Fitting a nanobody to the aromatic face of a curlin repeat protein

A phenylalanine sits on a strand of our target, a curlin associated repeat-containing protein from Reichenbachiella, with several tyrosines for company. Here we edit a nanobody modelled against that surface. Every structure and outcome below is computed, and none is measured.

Target sequence: MQILRLVWLSFILLFFLGHSYAQENPQSLTVQELNAESLLLNEINQHGGNNSVYLNQFGSFDYQINQAGLSNSMQASQQGNGNTQMTQRGKDNQIYINTVGANTELQILQNGKDNNISHYSYYGTDNSTEYIQNGDNNNALYMNFGASNHNIGIQQKGNELNVSVISR

Starting nanobody: QVQLQESGGGLVQAGGSLRLSCAASGSISSLLSVGWYRQAPGKQRELVAVIIEDDLFYADSVKGRFTISRDNAKNTVYLQMDSLRPEDTAVYYCNAIRYKKYAIEYWGQGTQVTVSS

Backbone model:
């Protein structure tokens, strides 16, 4: 049918001009919401009970998130671009992330009970931070205000260890 | 638990000055940080100035024009804004961080600053 072919050609042209990429906002994620428009891979795996994830993304981040155990919590608000990998194993572990910057690399492993990470980084570029907490009741604070090209590893193996890093 | 209340916003001509105040419902001397953020229409919230323990940080866009200070006896944080520009137009938020085992953030409701050409 010739009318169907003409409609398809017109539809294809309108489809390329306005379909799927128009007017979507890929810059926001919330707890239990998967990225609907990201070209980056986002994986959230939760096993156990009462685990929670809150992600609020503005920009382009690749998230790889794994929670296993009980009552683990992740909360991240990130603007810019980068990669964030977070793994919690055990009970009552907590991660708080707030970043604004370009080329942000963040890797977190919490293995144990009642471990806490508070990570704040503003206006930096090309920053890479790795956390490893193996044990119980370990606490890490990182605050960065304006520094770039920082590569920092924080390892806490034991119990009731505390570290604070403030950079500017 | 900390409650923050901003005041001192308003309309000002370019080149003018404003002083923002943030009253806290508790001792600010025990907080890890206190500071000011701003959000212009259609933009993301950005850090303006912060006091971290006794150190100061300013965003590059406000260095030399804005001064953050605090009065621990009055539990108040100030932002003195001089040489104001139209691009400083935003809602300004007071922020505080308490840190013991983990960080807890507190935010005020914001105060509007409008700088006219």
């Amino acid at each position: 049918m010739q009318i169907l072919r003409l409609v398809w050609l017109s539809f294809i042209l309108l489809f390329f001009l306005g379909h799927s990429y128009a007017q979507e906002n890929p810059q926001s994620l919330t707890v239990q919401e998967l990225n609907a428009e990201s070209l980056l891979l986002n994986e959230i795996n939760q096993h156990g009970g009462n685990n929670s994830v809150y992600l609020n993304q503005f920009g382009s981040f690749d998230y790889q998130i794994n929670q296993a155990g009980l009552s683990n919590s992740m909360q991240a608000s990130q603007q810019g671009n980068g990669n964030t990998q977070m793994t919690q194993r055990g009970k009552d572990n907590q991660i708080y992330i707030n970043t604004v910057g370009a080329n942000t690399e963040l890797q977190i492993l919490q293995n144990g009970k009642d471990n806490n990470i508070s990570h704040y980084s503003y206006y930096g570029t090309d920053n890479s931070t790795e956390y490893i907490q193996n044990g119980d009741n370990n606490n890490a604070l990182y605050m960065n205000f304006g520094a770039s090209n920082h590569n920092i590893g924080i390892q806490q193996k034991g119990n009731e260890l505390n570290v604070s890093v403030i950079s500017r | 638990q900390v409650q923050l209340q901003e005041s001192g916003g308003g309309l000002v001509q370019a080149g003018g000055s404003l002083r923002l105040s943030c009253a806290a419902s508790g001792s600010i001397s025990s907080l890890l940080s206190v500071g000011w953020y701003r959000q212009a229409p259609g933009k993301q919230r950005e850090l303006v100035a912060v006091i971290i323990e006794d150190d100061l940080f300013y965003a590059d866009s406000v260095k030399g024009r804005f001064t953050i200070s605090r009065d621990n006896a009055k539990n108040t944080v100030y932002l003195q804004m001089d040489s104001l520009r139209p691009e400083d137009t935003a809602v300004y938020y007071c922020n505080a961080i308490r840190y013991k085992k983990y960080a807890i953030e507190y935010w005020g409701q914001g105060t509007q600053v409008t700088v006219s050409s």

Numbering runs sequentially along each chain, without an antibody scheme. Initially, the binder's CDR1 loop meets target Leu141 and Met143, CDR2 covers target Phe145, and CDR3 lies across target Tyr120. The framework also touches the target. Each step edits the best design so far, called the reference, and only improvements carry forward.

Problem: What does Tyr102Lys do to complex formation?

Solution: It is predicted to favour the complex, and joins the reference. In CDR3, the tyrosine rests against target Gln94 and Asn116. Lysine keeps the Asn116 contact and hydrogen-bonds to Gln94, so a flexible donor may suit these amides better than a ring.

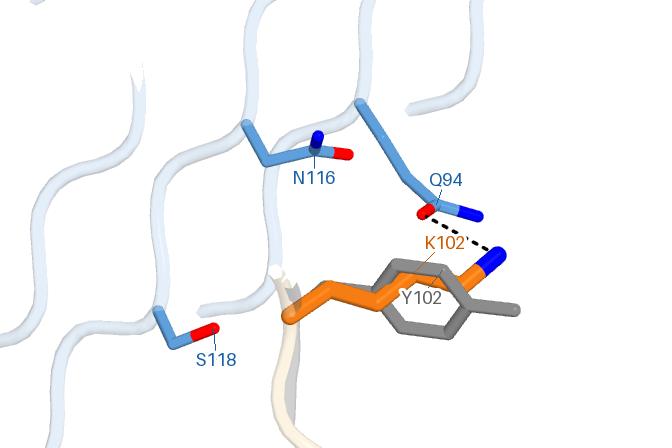
Tyr102Lys, with the old side chain in gray, the new in orange, and target Gln94, Asn116 and Ser118 in blue. Dashes in these pictures mark polar contacts in a single prediction; the description keeps to bonds found in a majority of the models.

Problem: Is Ile97Asn harmful or helpful?

Solution: Very harmful, by prediction. This CDR3 isoleucine lies against target Tyr120, and with asparagine the binder cannot be placed reliably. A polar amide is probably a poor substitute for hydrocarbon against that ring.

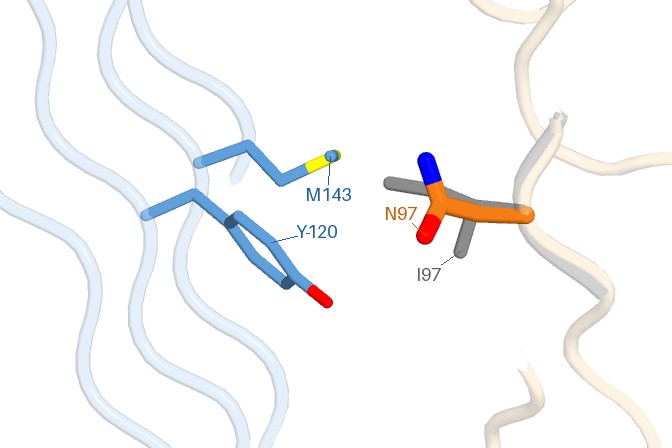
Ile97Asn laid onto the earlier design's pose, near target Tyr120 and Met143.

Problem: Compared with the reference, does Ala59Tyr bind better?

Solution: No, predicted binding is on a par. Either side chain at this CDR2 position touches target Tyr123, and the added ring finds no new partner.

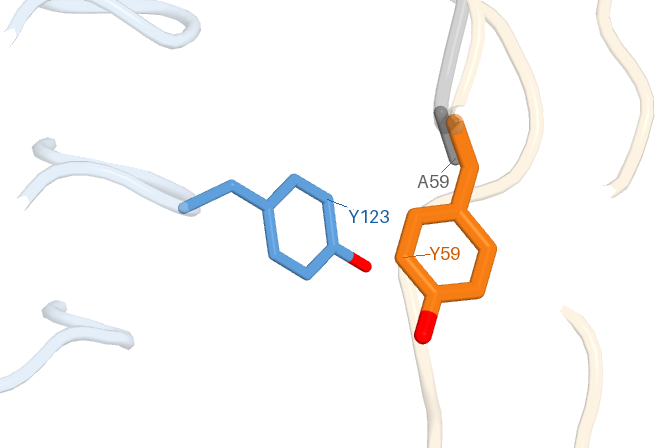
Ala59Tyr beside target Tyr123.

Problem: Does Ile52Ser improve the fit at the interface?

Solution: Yes, modelled binding improves, and the edit is kept. Serine, like isoleucine, meets target Phe145 from CDR2. Binder Asp55 now reaches that ring, binder Val50 meets target Tyr122, and binder Gln44 hydrogen-bonds to target Gln79, although framework hydrogen bonds to target Tyr122 and Tyr123 disappear. The smaller residue may let its neighbours settle differently.

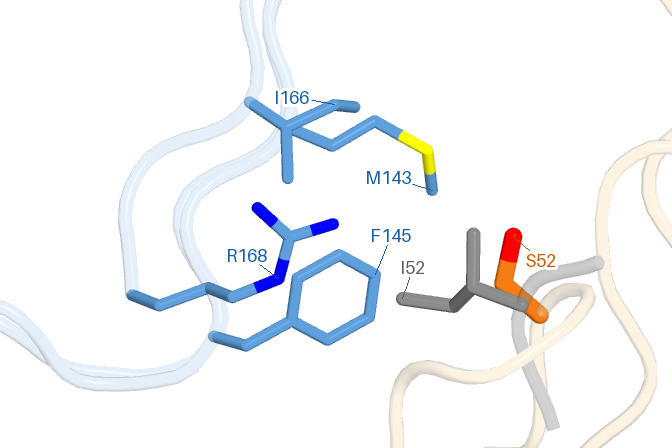
Ile52Ser with target Met143, Phe145, Ile166 and Arg168.

Problem: Is it fair to say that Ser52Asn/Ile97Leu outperforms the reference?

Solution: No, computed performance is about level. Asparagine still touches target Phe145, and leucine keeps hydrocarbon against target Tyr120. Binder Ser33 gains a hydrogen bond to target Tyr122, while binder Glu105 lets go of target Tyr96 and Tyr120. These changes may offset each other.

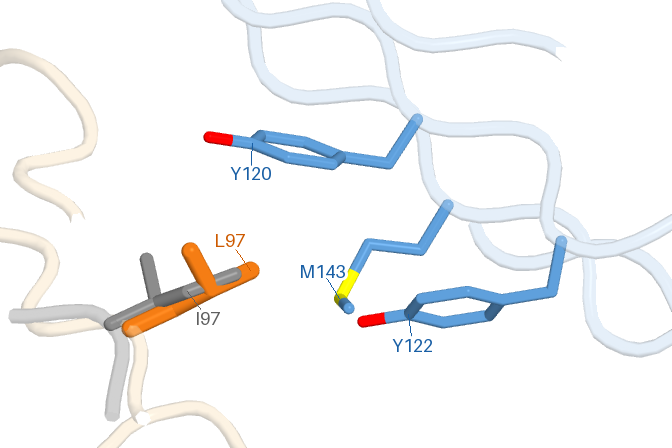
Ile97Leu with target Tyr120, Tyr122 and Met143.

Problem: How does Val50Lys affect complex formation?

Solution: It is predicted to disfavour it. The CDR2 valine contacts target Tyr122, and lysine adds target Phe145, but a charge among these rings is probably costly to strip of water. Hydrogen bonds to target Gln79 and Tyr120 also go, though one to Tyr123 returns.

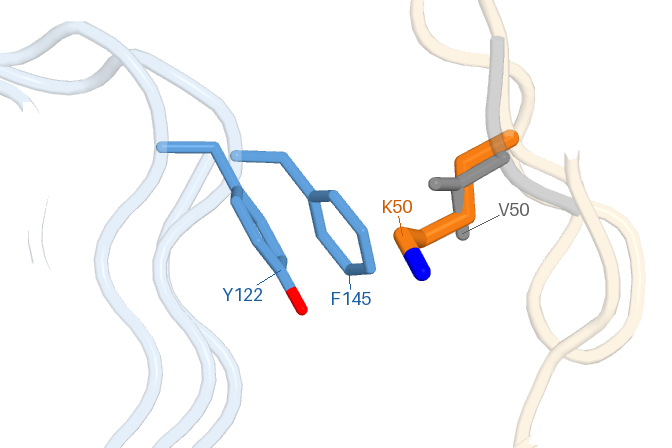
Val50Lys beside target Tyr122 and Phe145.

Problem: Does Asp55Phe help or harm the complex?

Solution: Neither, as the prediction is roughly neutral. In CDR2, aspartate touches target Phe145 and forms a salt bridge with target Arg168. Phenylalanine touches both and adds target Ile166, so extra nonpolar contact may just repay the lost charge pair.

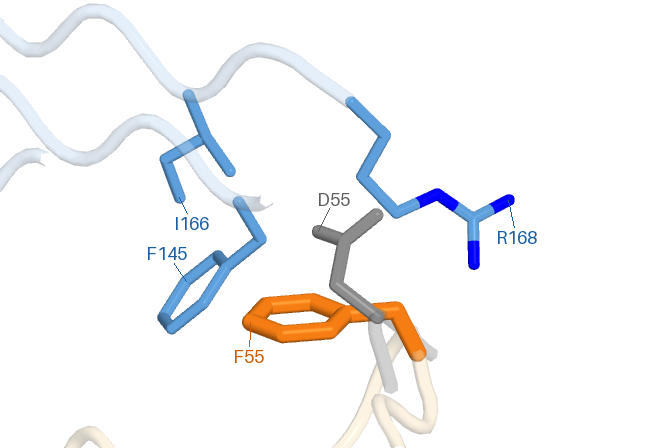
Asp55Phe with target Phe145, Ile166 and Arg168.

Problem: Does the Ser33His version bind better than the reference?

Solution: No, predicted binding declines. This CDR1 serine only grazes target Tyr122 and Met143. Histidine hydrogen-bonds to Tyr122 and presses on target Tyr120, but binder Ala103 leaves that ring, and hydrogen bonds to target Gln79 and Gln94 vanish. The added bulk may displace useful contacts.

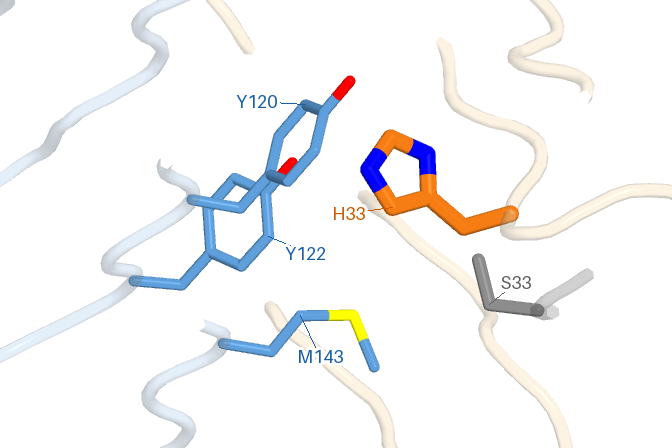
Ser33His with target Tyr120, Tyr122 and Met143.

Problem: Does Leu32Ile make the surfaces more complementary?

Solution: No, modelled binding is essentially unchanged. Both isomers sit against target Leu141 and Met143, a greasy patch that seems to accept either shape from CDR1.

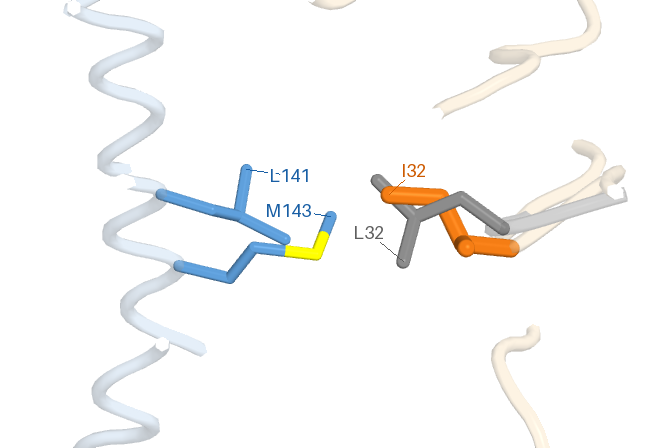
Leu32Ile beside target Leu141 and Met143.

Problem: Is it true that Ser33Leu/Ser52Asn beats the reference?

Solution: No, it is predicted to underperform. Leucine settles against target Tyr122, Met143 and Phe145, while binder position 52 now only brushes Phe145 and Met143. Binder Glu105 loses its hold on target Tyr120. Crowding is plausible, though neither edit is tested alone.

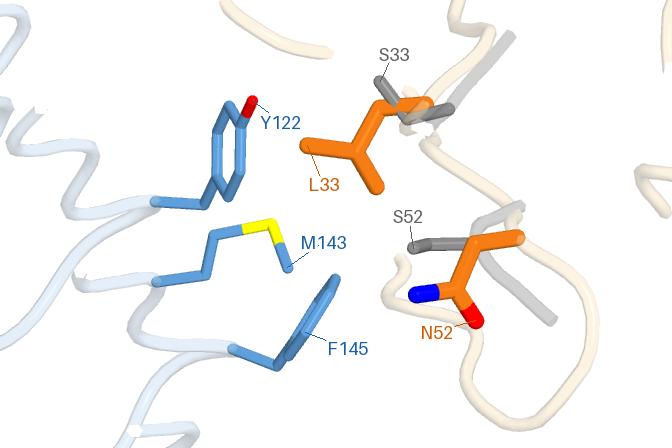
Ser33Leu/Ser52Asn with target Tyr122, Met143 and Phe145.

Problem: What should we expect of Ile97Trp for complex formation?

Solution: The complex is predicted to be strongly disfavoured. Isoleucine rests on target Tyr120, whereas the tryptophan variant has no dependable placement from which to read contacts. Its double ring may simply be too large for the space.

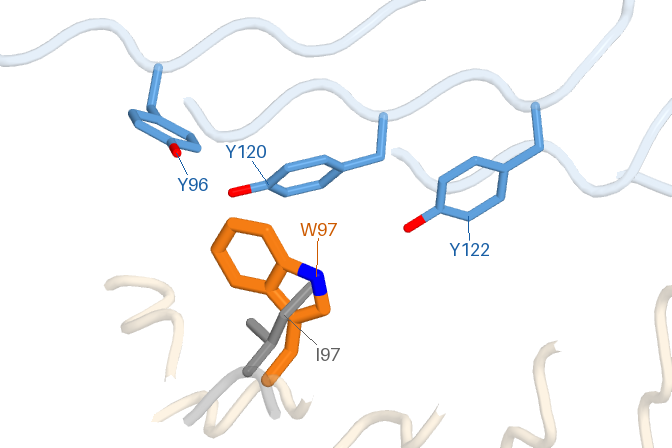
Ile97Trp laid onto the earlier design's pose, near target Tyr96, Tyr120 and Tyr122.

Problem: Is Tyr99Phe helpful or harmful?

Solution: It is computed to be very harmful. The CDR3 ring still meets target Leu141 and adds target Ser118, while binder Glu105 loses packing against target Tyr120. Only a hydroxyl is removed, and these contacts do not explain so large a drop.

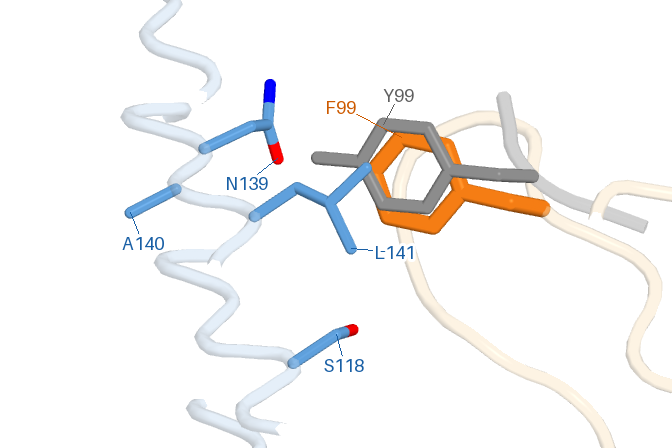
Tyr99Phe with target Ser118, Asn139, Ala140 and Leu141.

Problem: Set against the reference, does Tyr99Ile improve binding?

Solution: No, predicted binding falls sharply. Isoleucine keeps the contact with target Leu141, but its CDR3 neighbours lose contact with target Asn139 and hydrogen bonds to target Ser118 and Tyr120. Tyrosine may help position the whole loop.

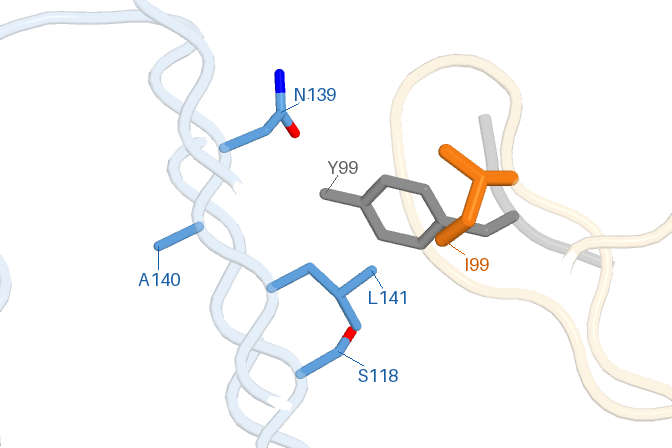
Tyr99Ile with target Ser118, Asn139, Ala140 and Leu141.

Problem: Does Leu32Phe/Phe57Leu give a better fit?

Solution: No, modelled binding is far worse. Binder Phe32 retains target Leu141 and Met143 and adds Ile166. In CDR2, Leu57 retains target Tyr122 and Phe145 but gives up Tyr123 and Gly146. CDR3 also loses a hydrogen bond to target Tyr120. Adding one ring, removing the other, or both could be responsible.

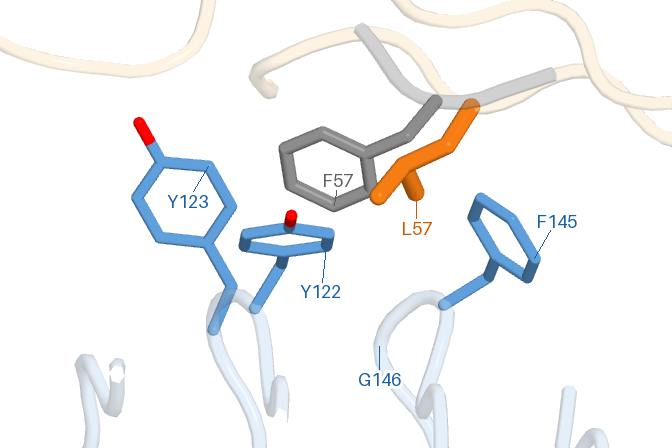
Phe57Leu with target Tyr122, Tyr123, Phe145 and Gly146.

Problem: Can we say that Ser33Ile/Leu56Pro outperforms the reference?

Solution: No, it is predicted to fall far short. Isoleucine turns serine's glancing contacts into packing on target Tyr122, Met143 and Phe145. Binder position 56 loses its faint touch on Phe145, and binder Ser52 and Asp55 leave that ring too. Bulk in CDR1 or proline's constrained backbone could be shifting CDR2.

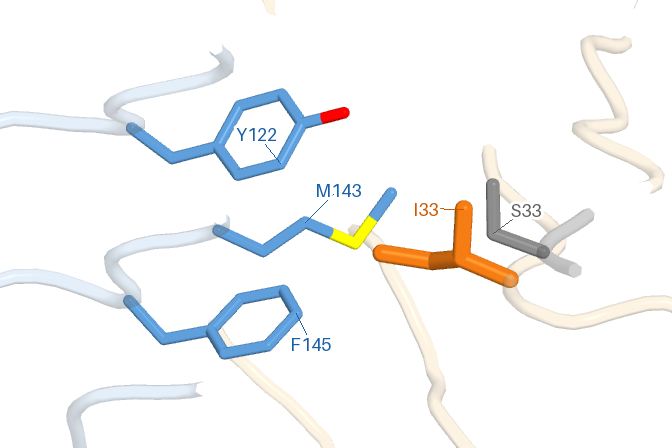
Ser33Ile with target Tyr122, Met143 and Phe145.

Problem: What effect does Tyr99Lys have on complex formation?

Solution: The prediction strongly disfavours it. Lysine preserves the contact with target Leu141 and hydrogen-bonds to target Ser164. However, binder Ala103 loses its backbone hydrogen bond to target Ser118 and its contact with target Tyr120, again suggesting an unsettled CDR3.

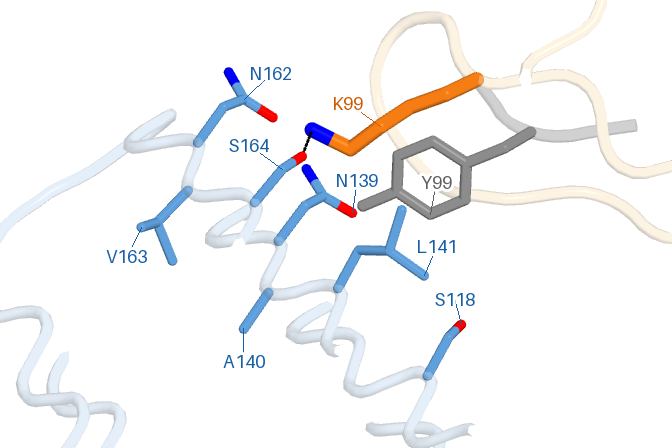
Tyr99Lys with target residues including Ser118, Leu141 and Ser164.

Problem: Is Ser52Pro/Asp55Phe harmful or helpful?

Solution: Helpful, by prediction, and both edits are kept. Proline maintains the contact with target Phe145, while phenylalanine again trades the salt bridge to target Arg168 for contact with target Ile166. Framework hydrogen bonds to target Tyr122 and Tyr123 return, as they do with Asp55Phe alone. Since that edit is neutral by itself, proline appears to matter, perhaps by stiffening CDR2 or supporting the new ring.

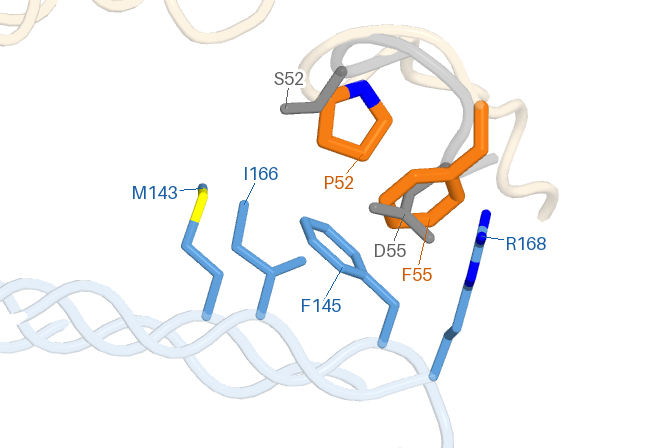
Ser52Pro/Asp55Phe with target Met143, Phe145, Ile166 and Arg168.

The best design overall carries Ile52Pro/Asp55Phe/Tyr102Lys relative to the start. It is predicted to bind far better, with a confidently modelled interface.

Final nanobody: QVQLQESGGGLVQAGGSLRLSCAASGSISSLLSVGWYRQAPGKQRELVAVIPEDFLFYADSVKGRFTISRDNAKNTVYLQMDSLRPEDTAVYYCNAIRYKKKAIEYWGQGTQVTVSS

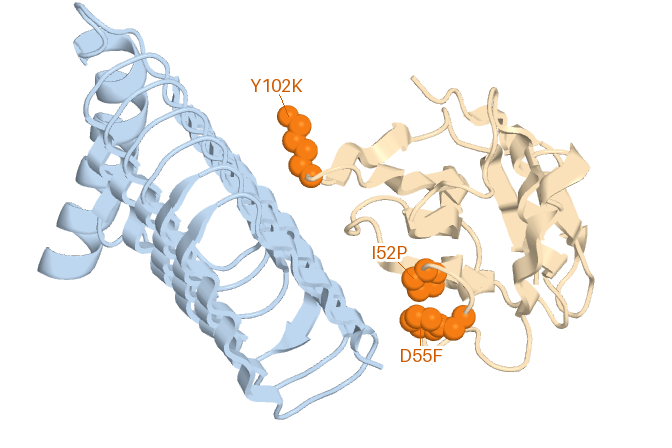
The final complex, with the target in pale blue, the binder in pale orange and side chains that differ from the start as orange spheres.

So what does this target want? The predictions favour nonpolar cover for its rings and greasy patches. Binder Val50, Pro52, Phe55 and Phe57 surround target Phe145, framework Tyr37 and Leu47 hold target Tyr122 and Tyr123, and leucine or isoleucine at binder position 32 covers target Leu141 and Met143.

In CDR3, they favour a medium aliphatic side chain at position 97 against target Tyr120, tyrosine at 99 beside target Leu141, and lysine at 102 to hydrogen-bond with target Gln94. Binder Ala103 and Glu105 add hydrogen bonds to target Ser118 and Tyr120, respectively.

On the binder, the predictions argue against asparagine or tryptophan at 97, lysine at 50, and replacing Tyr99, even with phenylalanine. Position 33 is probably best left small, since every variant enlarged there gains local contacts yet is predicted to bind less well.